The target was a cupin type-2 domain-containing protein from Xylariales.

Target sequence: MDITIDENEPEDSVDRYAMDTYVSGEEQLFIPPHWHKNHAEYLTVLEGRMEVSLDGQKVIVEAGDPPVLVARRVVHSIKSFEGERLVFRERPDPAGLYKAL

Starting antibody Fv, with heavy chain (HC) and light chain (LC) each numbered sequentially: VH: DVQLQESGPSLVKPSQTLSLTCSVTGDSDTKIFWSWIRKFPGNRLEYMGYVYVNGVAVYNPSLKSRISITRDTSKNQYYLDLNSVTTEDTATYYCANFPGRYWGQGTLVTVSA VL: DIVLTQSPATLSVTPGNSVSLSCRASQSVGNLVHWYQQKSHESPRLLIKAANKLMSGIPSRFSGSGSGTDFTLSINSVETEDFGMYFCQQTLHPNQTFGGGTKLEIK

All structures and binding effects described here were computed, and none was measured.

## Design 1: HC F98S

HC F98, in CDR-H3, lay against D65 and P66 in a target loop. Replacing it with serine was predicted to boost binding, and F98S entered the parent sequence. The serine kept the P66 contact but no longer reached D65, while LC P94 lost touch with target V14. A small polar residue may have suited the edge of this acidic loop better than a bulky ring.

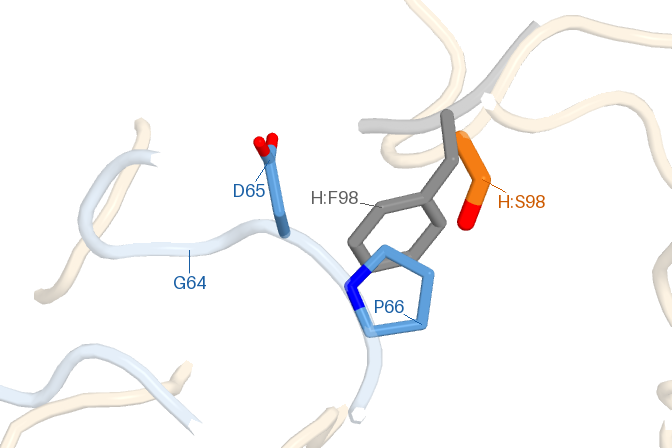
HC F98S is shown near target G64, D65 and P66, with the old side chain in gray, the new one in orange and target residues in blue. The close-ups each come from a single predicted structure, whose polar contacts are dashed; the text follows the consensus of the predictions, so the two can differ.

## Design 2: HC N54K and LC L92F

HC N54, in CDR-H2, only grazed target L54 and Q57, while LC L92, in CDR-L3, formed a backbone hydrogen bond to target R91. Together, N54K and L92F left predicted binding about the same, and neither was kept. HC K54 made a backbone hydrogen bond to Q57, and LC F92 leaned against R91 without the earlier bond. These changes may have offset each other, but their separate effects were unknown.

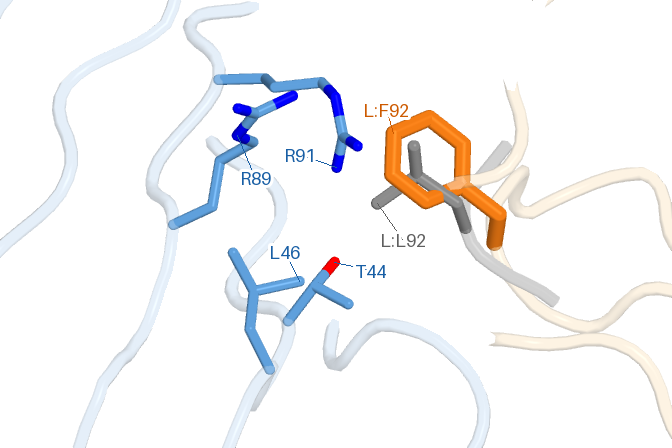
LC L92F is shown with target T44, L46, R89 and R91.

## Design 3: HC Y50F

HC Y50, in CDR-H2, rested on target P66 and hydrogen-bonded to the backbone of P67. The Y50F mutation was predicted to diminish binding and was discarded. Phenylalanine preserved the P66 contact but lost the bond, although LC K49 gained one to the backbone of target A63. Because the two side chains differ only by a hydroxyl, that group probably helped anchor the target loop.

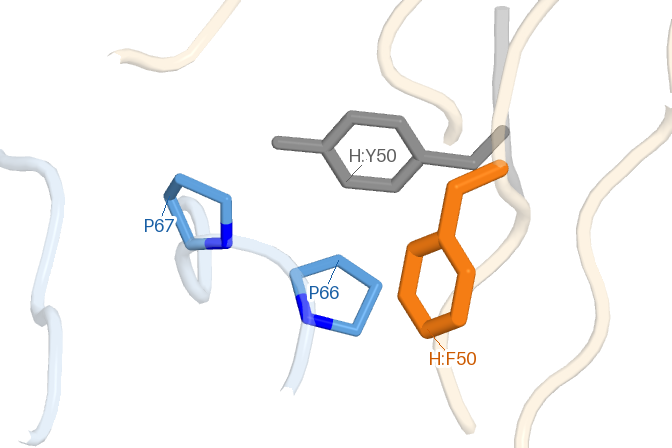
HC Y50F is shown beside target P66 and P67.

## Design 4: HC I32Y

HC I32, in CDR-H1, made a hydrophobic contact with V59 on a target strand. With tyrosine in its place, predicted binding was essentially unchanged, so the parent sequence kept isoleucine. Y32 found no stable partner on the target, which suggested that the V59 contact contributed little.

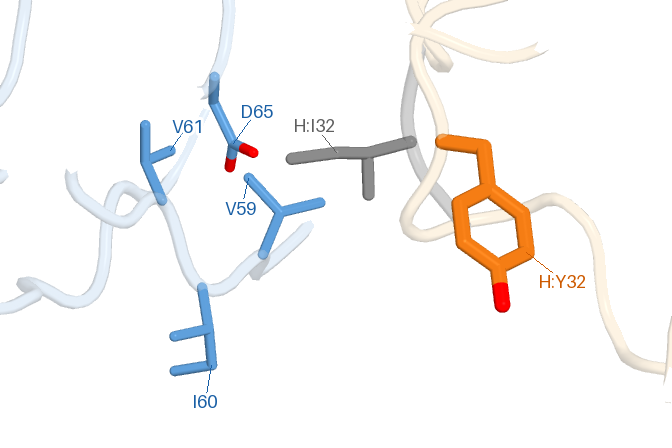
HC I32Y is shown with target V59, I60, V61 and D65.

## Design 5: LC L92A

This design shortened LC L92, whose backbone bonded to target R91, to alanine. The mutation was predicted to diminish binding and was dropped. A92 only skimmed target T44, P67 and R91, and the bond disappeared. LC L32 gained a contact with target L46, but LC H34 lost its hydrogen bond to the G64 backbone. Alanine has the same backbone groups as leucine, so the larger side chain had probably helped hold the loop in position.

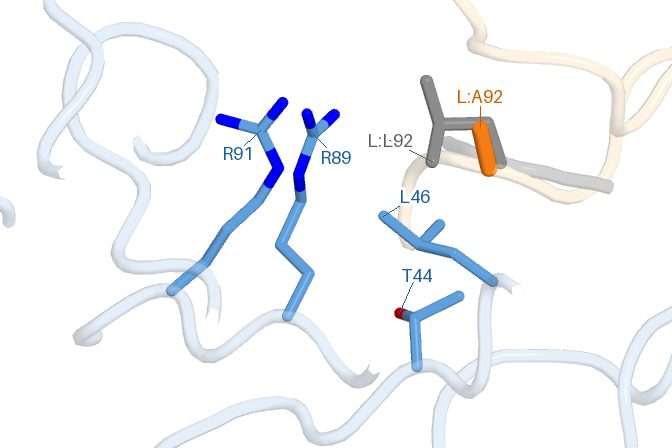
LC L92A is shown with target T44, L46, R89 and R91.

## Design 6: HC S98E

HC S98, which touched target P66, was changed to glutamate. Little change in binding was predicted, and serine stayed. E98 gave up the P66 contact and sat near the like charge of target E62, while LC H34 lost its bond to G64. The contacts did not explain this tolerance, though both polar residues at this position fared better in the predictions than the original phenylalanine.

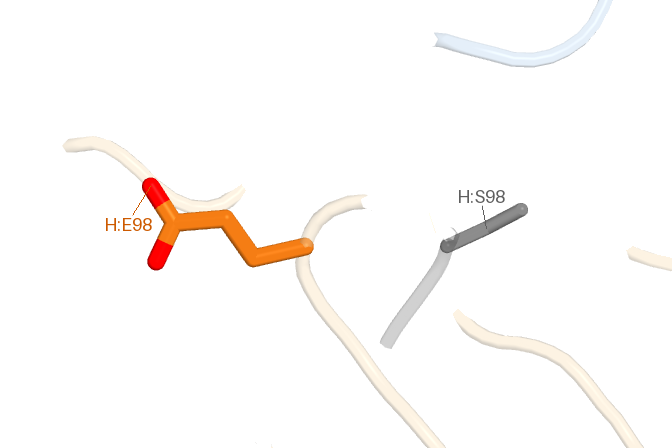
HC S98E is shown with the old binder laid onto the new pose and no target residue close enough to be drawn.

## Design 7: LC L92F and H93E

LC L92 bonded through its backbone to target R91, and its neighbor H93 touched and hydrogen-bonded to target D15. Introducing L92F and H93E together was predicted to diminish binding, so the parent sequence was retained. F92 spread across target L46, R89 and R91 but lacked the backbone bond, and E93 placed a negative charge near D15 in place of a hydrogen bond. In this background, the lost bonds and possible repulsion may have outweighed the added packing.

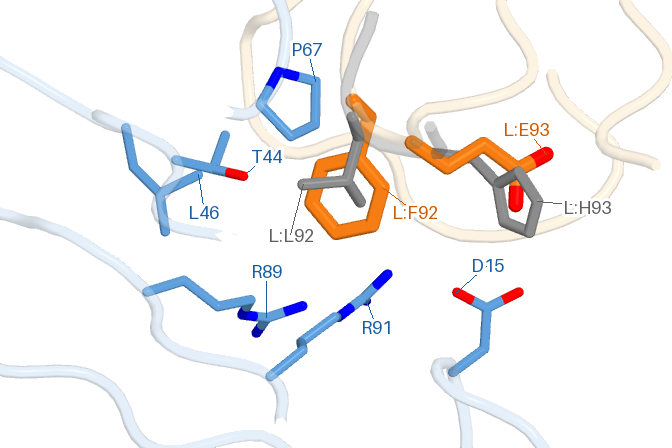
LC L92F and H93E are shown with target D15, L46, R89 and R91.

## Design 8: LC P94G

LC P94, in CDR-L3, nestled against target Y42 and P67. Mutation to glycine had no clear effect on predicted binding and was not adopted. G94 made only glancing contact with P67 and R91. The bonds from LC H34 and L92 were lost, as was the contact of HC S98 with P66, but HC Y52 now touched P66 and bonded to its backbone. That rearrangement may have compensated for the losses.

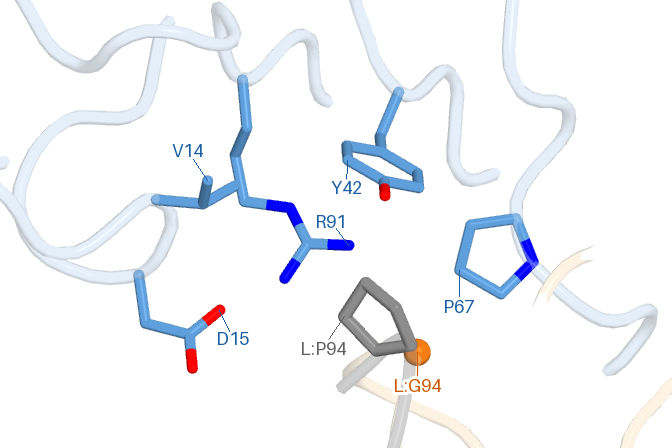
LC P94G is shown with target Y42, P67 and R91.

## Design 9: HC Y50R

Here arginine replaced HC Y50, which held target P66 with its ring and bonded to the P67 backbone. Y50R was predicted to diminish binding sharply and was rejected. R50 merely brushed target Y42 and P67. The surrounding contacts also shifted: HC F33 lost target D65, S98 lost P66, and P99 moved from G64 to P66, while HC I32 reached V68 and LC P94 reached V14. A flexible, charged side chain was probably a poor substitute for a flat ring against these prolines.

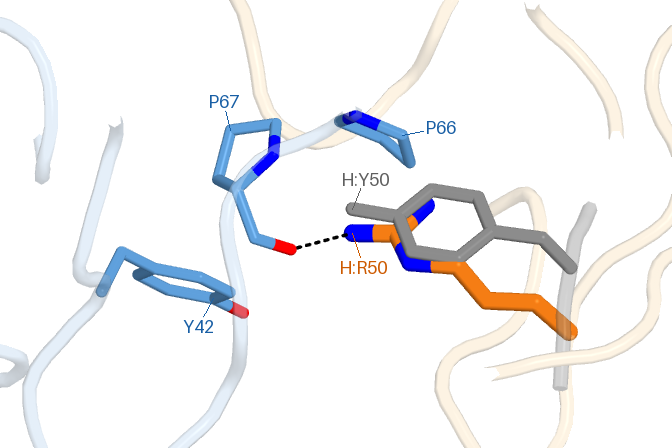
HC Y50R is shown with target Y42, P66 and P67.

## Design 10: LC Q96I

LC Q96, in CDR-L3, made only marginal contact with target P66. Isoleucine at this position was predicted to boost binding, and Q96I joined F98S in the parent sequence. I96 settled against P66. A proline ring offers a nonpolar surface with no side-chain hydrogen-bonding groups, so a branched hydrocarbon likely matched it better than the glutamine amide.

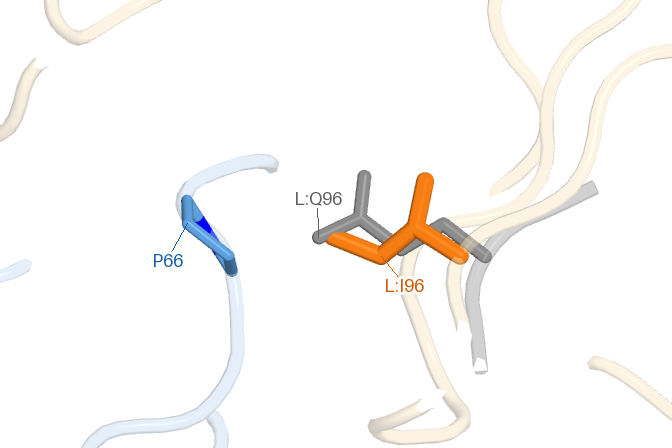
LC Q96I is shown beside target P66.

## Design 11: HC F33Y and P99M

HC F33, in CDR-H1, covered target D65 and P66, while HC P99, in CDR-H3, lay just within reach of D65. Combining F33Y with P99M left predicted binding roughly where it was, and neither was carried forward. Y33 retained the ring contacts and added a hydrogen bond to D65, and M99 touched target G64. Any benefit may have been offset by the cost of desolvating the aspartate or by losing the rigidity of proline.

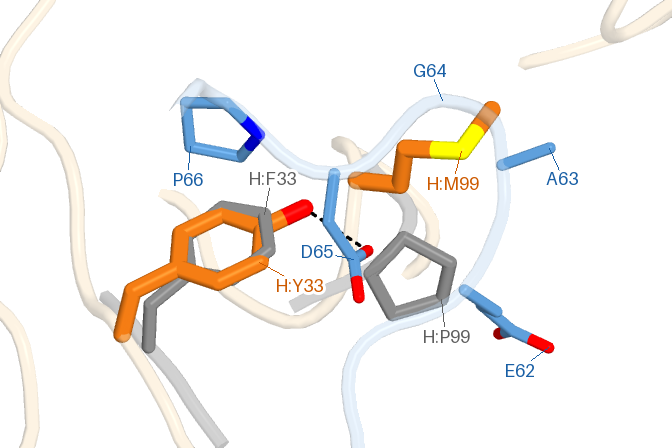
HC F33Y and P99M are shown with target G64, D65 and P66.

## Design 12: HC I32L and Y50G

HC I32 touched target V59, and HC Y50 lay across P66 and P67 while bonding to the P67 backbone. The pair I32L and Y50G was predicted to diminish binding and was set aside. Neither new residue held a lasting contact, and HC F33 and V56 lost target D65 and L69, respectively. Y50G was the likelier cause, given the earlier results at both positions, although this design did not isolate it.

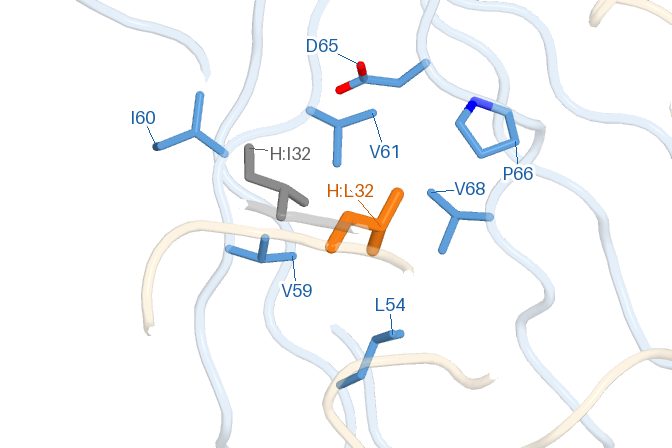
HC I32L is shown with target V59, V61, D65 and V68.

## Design 13: LC L92R

LC L92, with its backbone bond to target R91, was next changed to arginine. Binding was predicted to diminish, and the parent sequence kept leucine. R92 formed a salt bridge with target D15 and touched L46, but it lost the backbone bond and approached the positive charge of R89. HC V53 and P99 gained contacts with target Q57 and D65. The lost bond and the nearby like charge may have cost more than the salt bridge supplied.

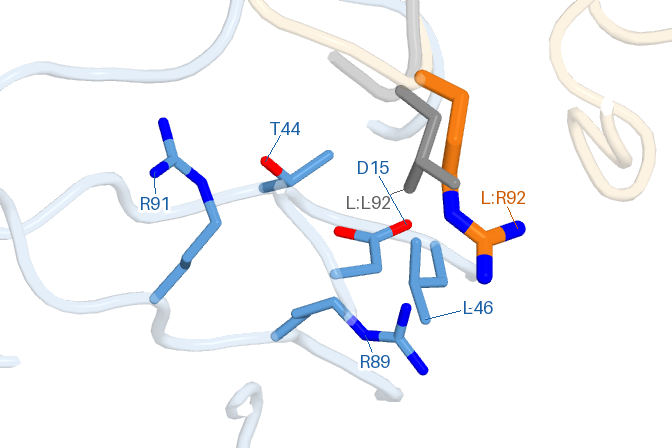
LC L92R is shown with target D15, L46, R89 and R91.

## Design 14: LC L92F and H93E

The mutations of design 7 were now made in the parent sequence containing LC Q96I. As before, LC L92 bonded to target R91, and H93 touched and bonded to D15. The pair was predicted to boost binding, and both mutations were kept.

F92 lay against target L46 and R89 and this time preserved the backbone bond to R91. E93 touched D15 despite their like charges, and HC V53 gained a contact with target Q57. I96 may have seated CDR-L3 so that the ring could pack without breaking the bond. Neither mutation was tested alone, so the gain could not be assigned to either.

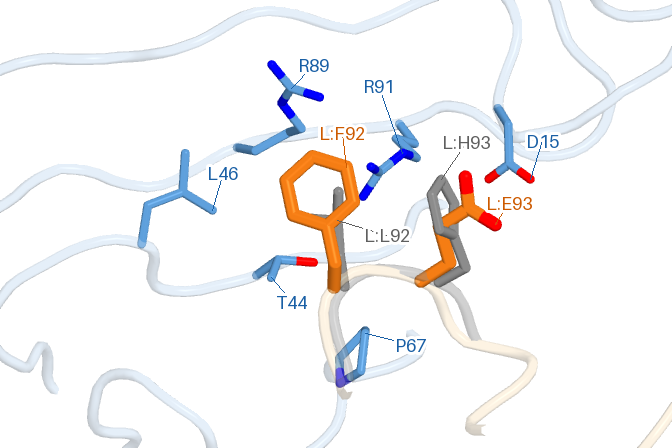
LC L92F and H93E are shown with target D15, L46, R89 and R91.

## Design 15: HC F33L

The ring of HC F33 spanned target D65 and P66. Substituting leucine was predicted to diminish binding, so phenylalanine remained. L33 reached only P66, and LC F92 lost its contact with target R89. Since tyrosine had been tolerated in design 11, a broad aromatic face seemed to be what suited this position.

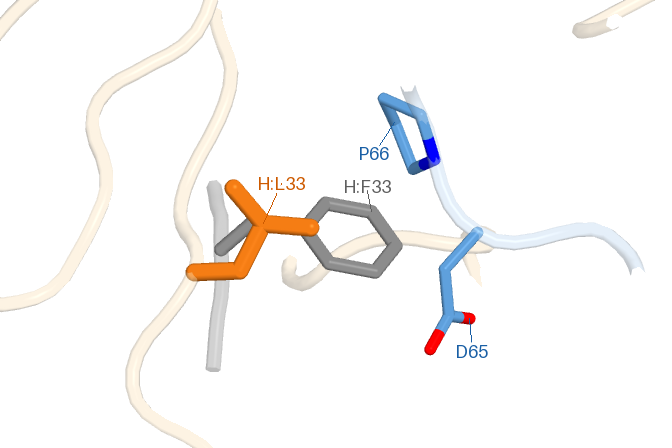
HC F33L is shown beside target D65 and P66.

## Design 16: HC V56I

HC V56, in CDR-H2, rested against L69 on a target strand. The V56I mutation was predicted to be about neutral and was not retained. Isoleucine made the same contact, and its extra carbon apparently found nothing further to engage.

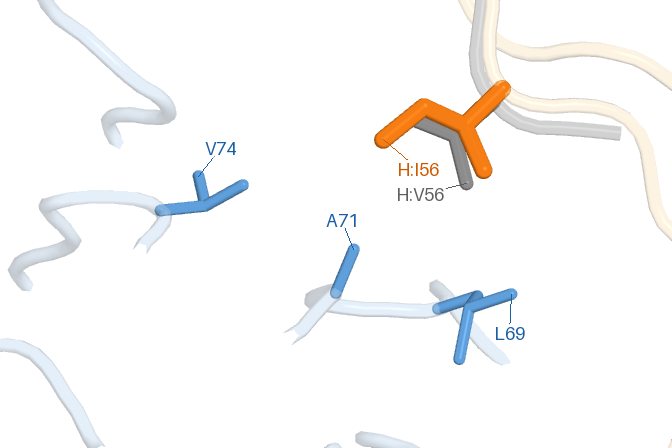
HC V56I is shown with target L69, A71 and V74.

## Design 17: HC Y52I

HC Y52, in CDR-H2, lay against target P66 and V68 and hydrogen-bonded to the P66 backbone. Changing it to isoleucine was predicted to diminish binding, and tyrosine was kept. I52 made only faint contact with target L54, V68 and L69. HC Y50 lost its packing against P67, HC P99 lost P66, and LC K49 lost a salt bridge to D65. New contacts from HC F33, V53 and S98 evidently did not compensate. Isoleucine probably lacked both the reach and the hydroxyl needed to hold this loop.

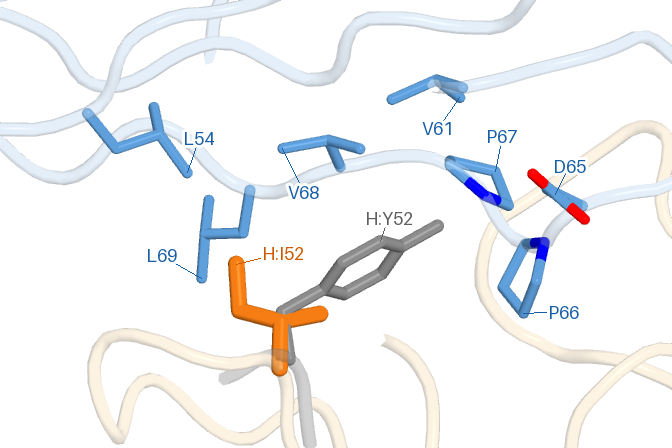
HC Y52I is shown with target L54, P66, V68 and L69.

## Design 18: HC V53L and LC G30F

HC V53, in CDR-H2, touched target Q57, whereas LC G30, in CDR-L1, had no persistent contact. V53L and G30F together made no appreciable difference to predicted binding, and the parent sequence stood. HC L53 extended to target V59 as well as Q57, and LC F30 reached target L46. These additions may have been too peripheral to matter.

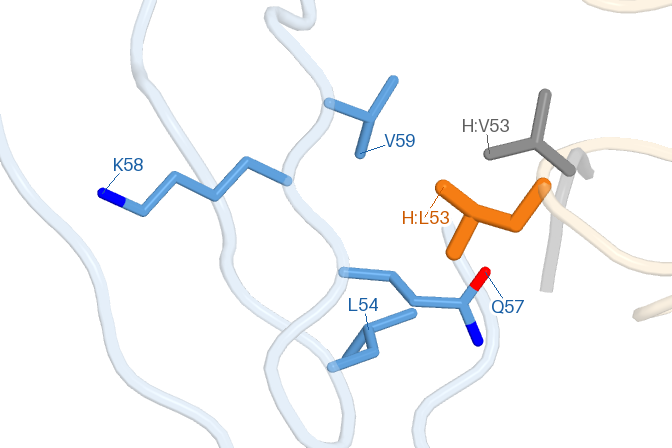
HC V53L is shown with target L54, Q57, K58 and V59.

## The resulting antibody

Design 14 was the best overall, carrying HC F98S and LC L92F, H93E and Q96I. These mutations together were predicted to boost binding greatly over the starting antibody, and the interface was modelled with confidence.

Final sequence: VH: DVQLQESGPSLVKPSQTLSLTCSVTGDSDTKIFWSWIRKFPGNRLEYMGYVYVNGVAVYNPSLKSRISITRDTSKNQYYLDLNSVTTEDTATYYCANSPGRYWGQGTLVTVSA VL: DIVLTQSPATLSVTPGNSVSLSCRASQSVGNLVHWYQQKSHESPRLLIKAANKLMSGIPSRFSGSGSGTDFTLSINSVETEDFGMYFCQQTFEPNITFGGGTKLEIK

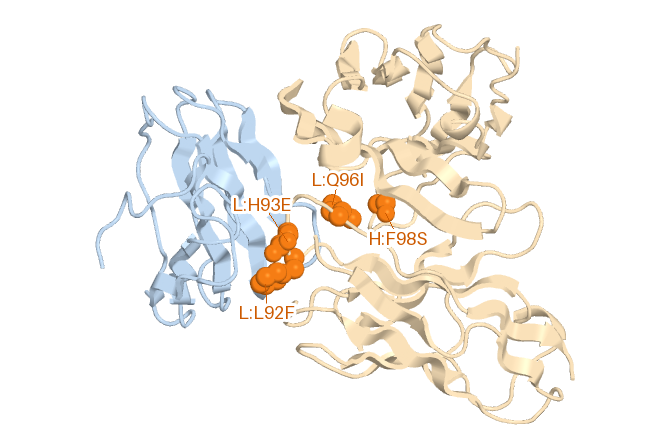
The final complex is shown with the target in pale blue, the binder in pale orange and the side chains that differ from the start as orange spheres.

## What the target wants from a binder

The predictions favored a binder that enclosed the target loop from G64 to P67, especially P66. Tyrosines at HC 50 and 52 supplied both rings for packing and hydrogen bonds to the loop backbone. An aromatic residue suited HC 33, a branched hydrophobic residue suited LC 96, and serine was preferred to phenylalanine at HC 98. Around this core, the model placed HC V56 and V58 against target L69, with salt bridges from LC K49 to E62 and D65 and from HC K31 to E62.

At a second patch, formed by target L46, R89 and R91, the predictions favored a large nonpolar residue at LC 92 that preserved the backbone bond to R91. Phenylalanine paired with LC E93 was favored only once LC I96 was present, so that combination depended on its background.

The predictions argued against replacing either HC tyrosine, removing the ring at HC 33, or placing alanine or arginine at LC 92. Added bulk at HC 32, 53 and 56 or LC 30 brought no predicted gain in the designs tried.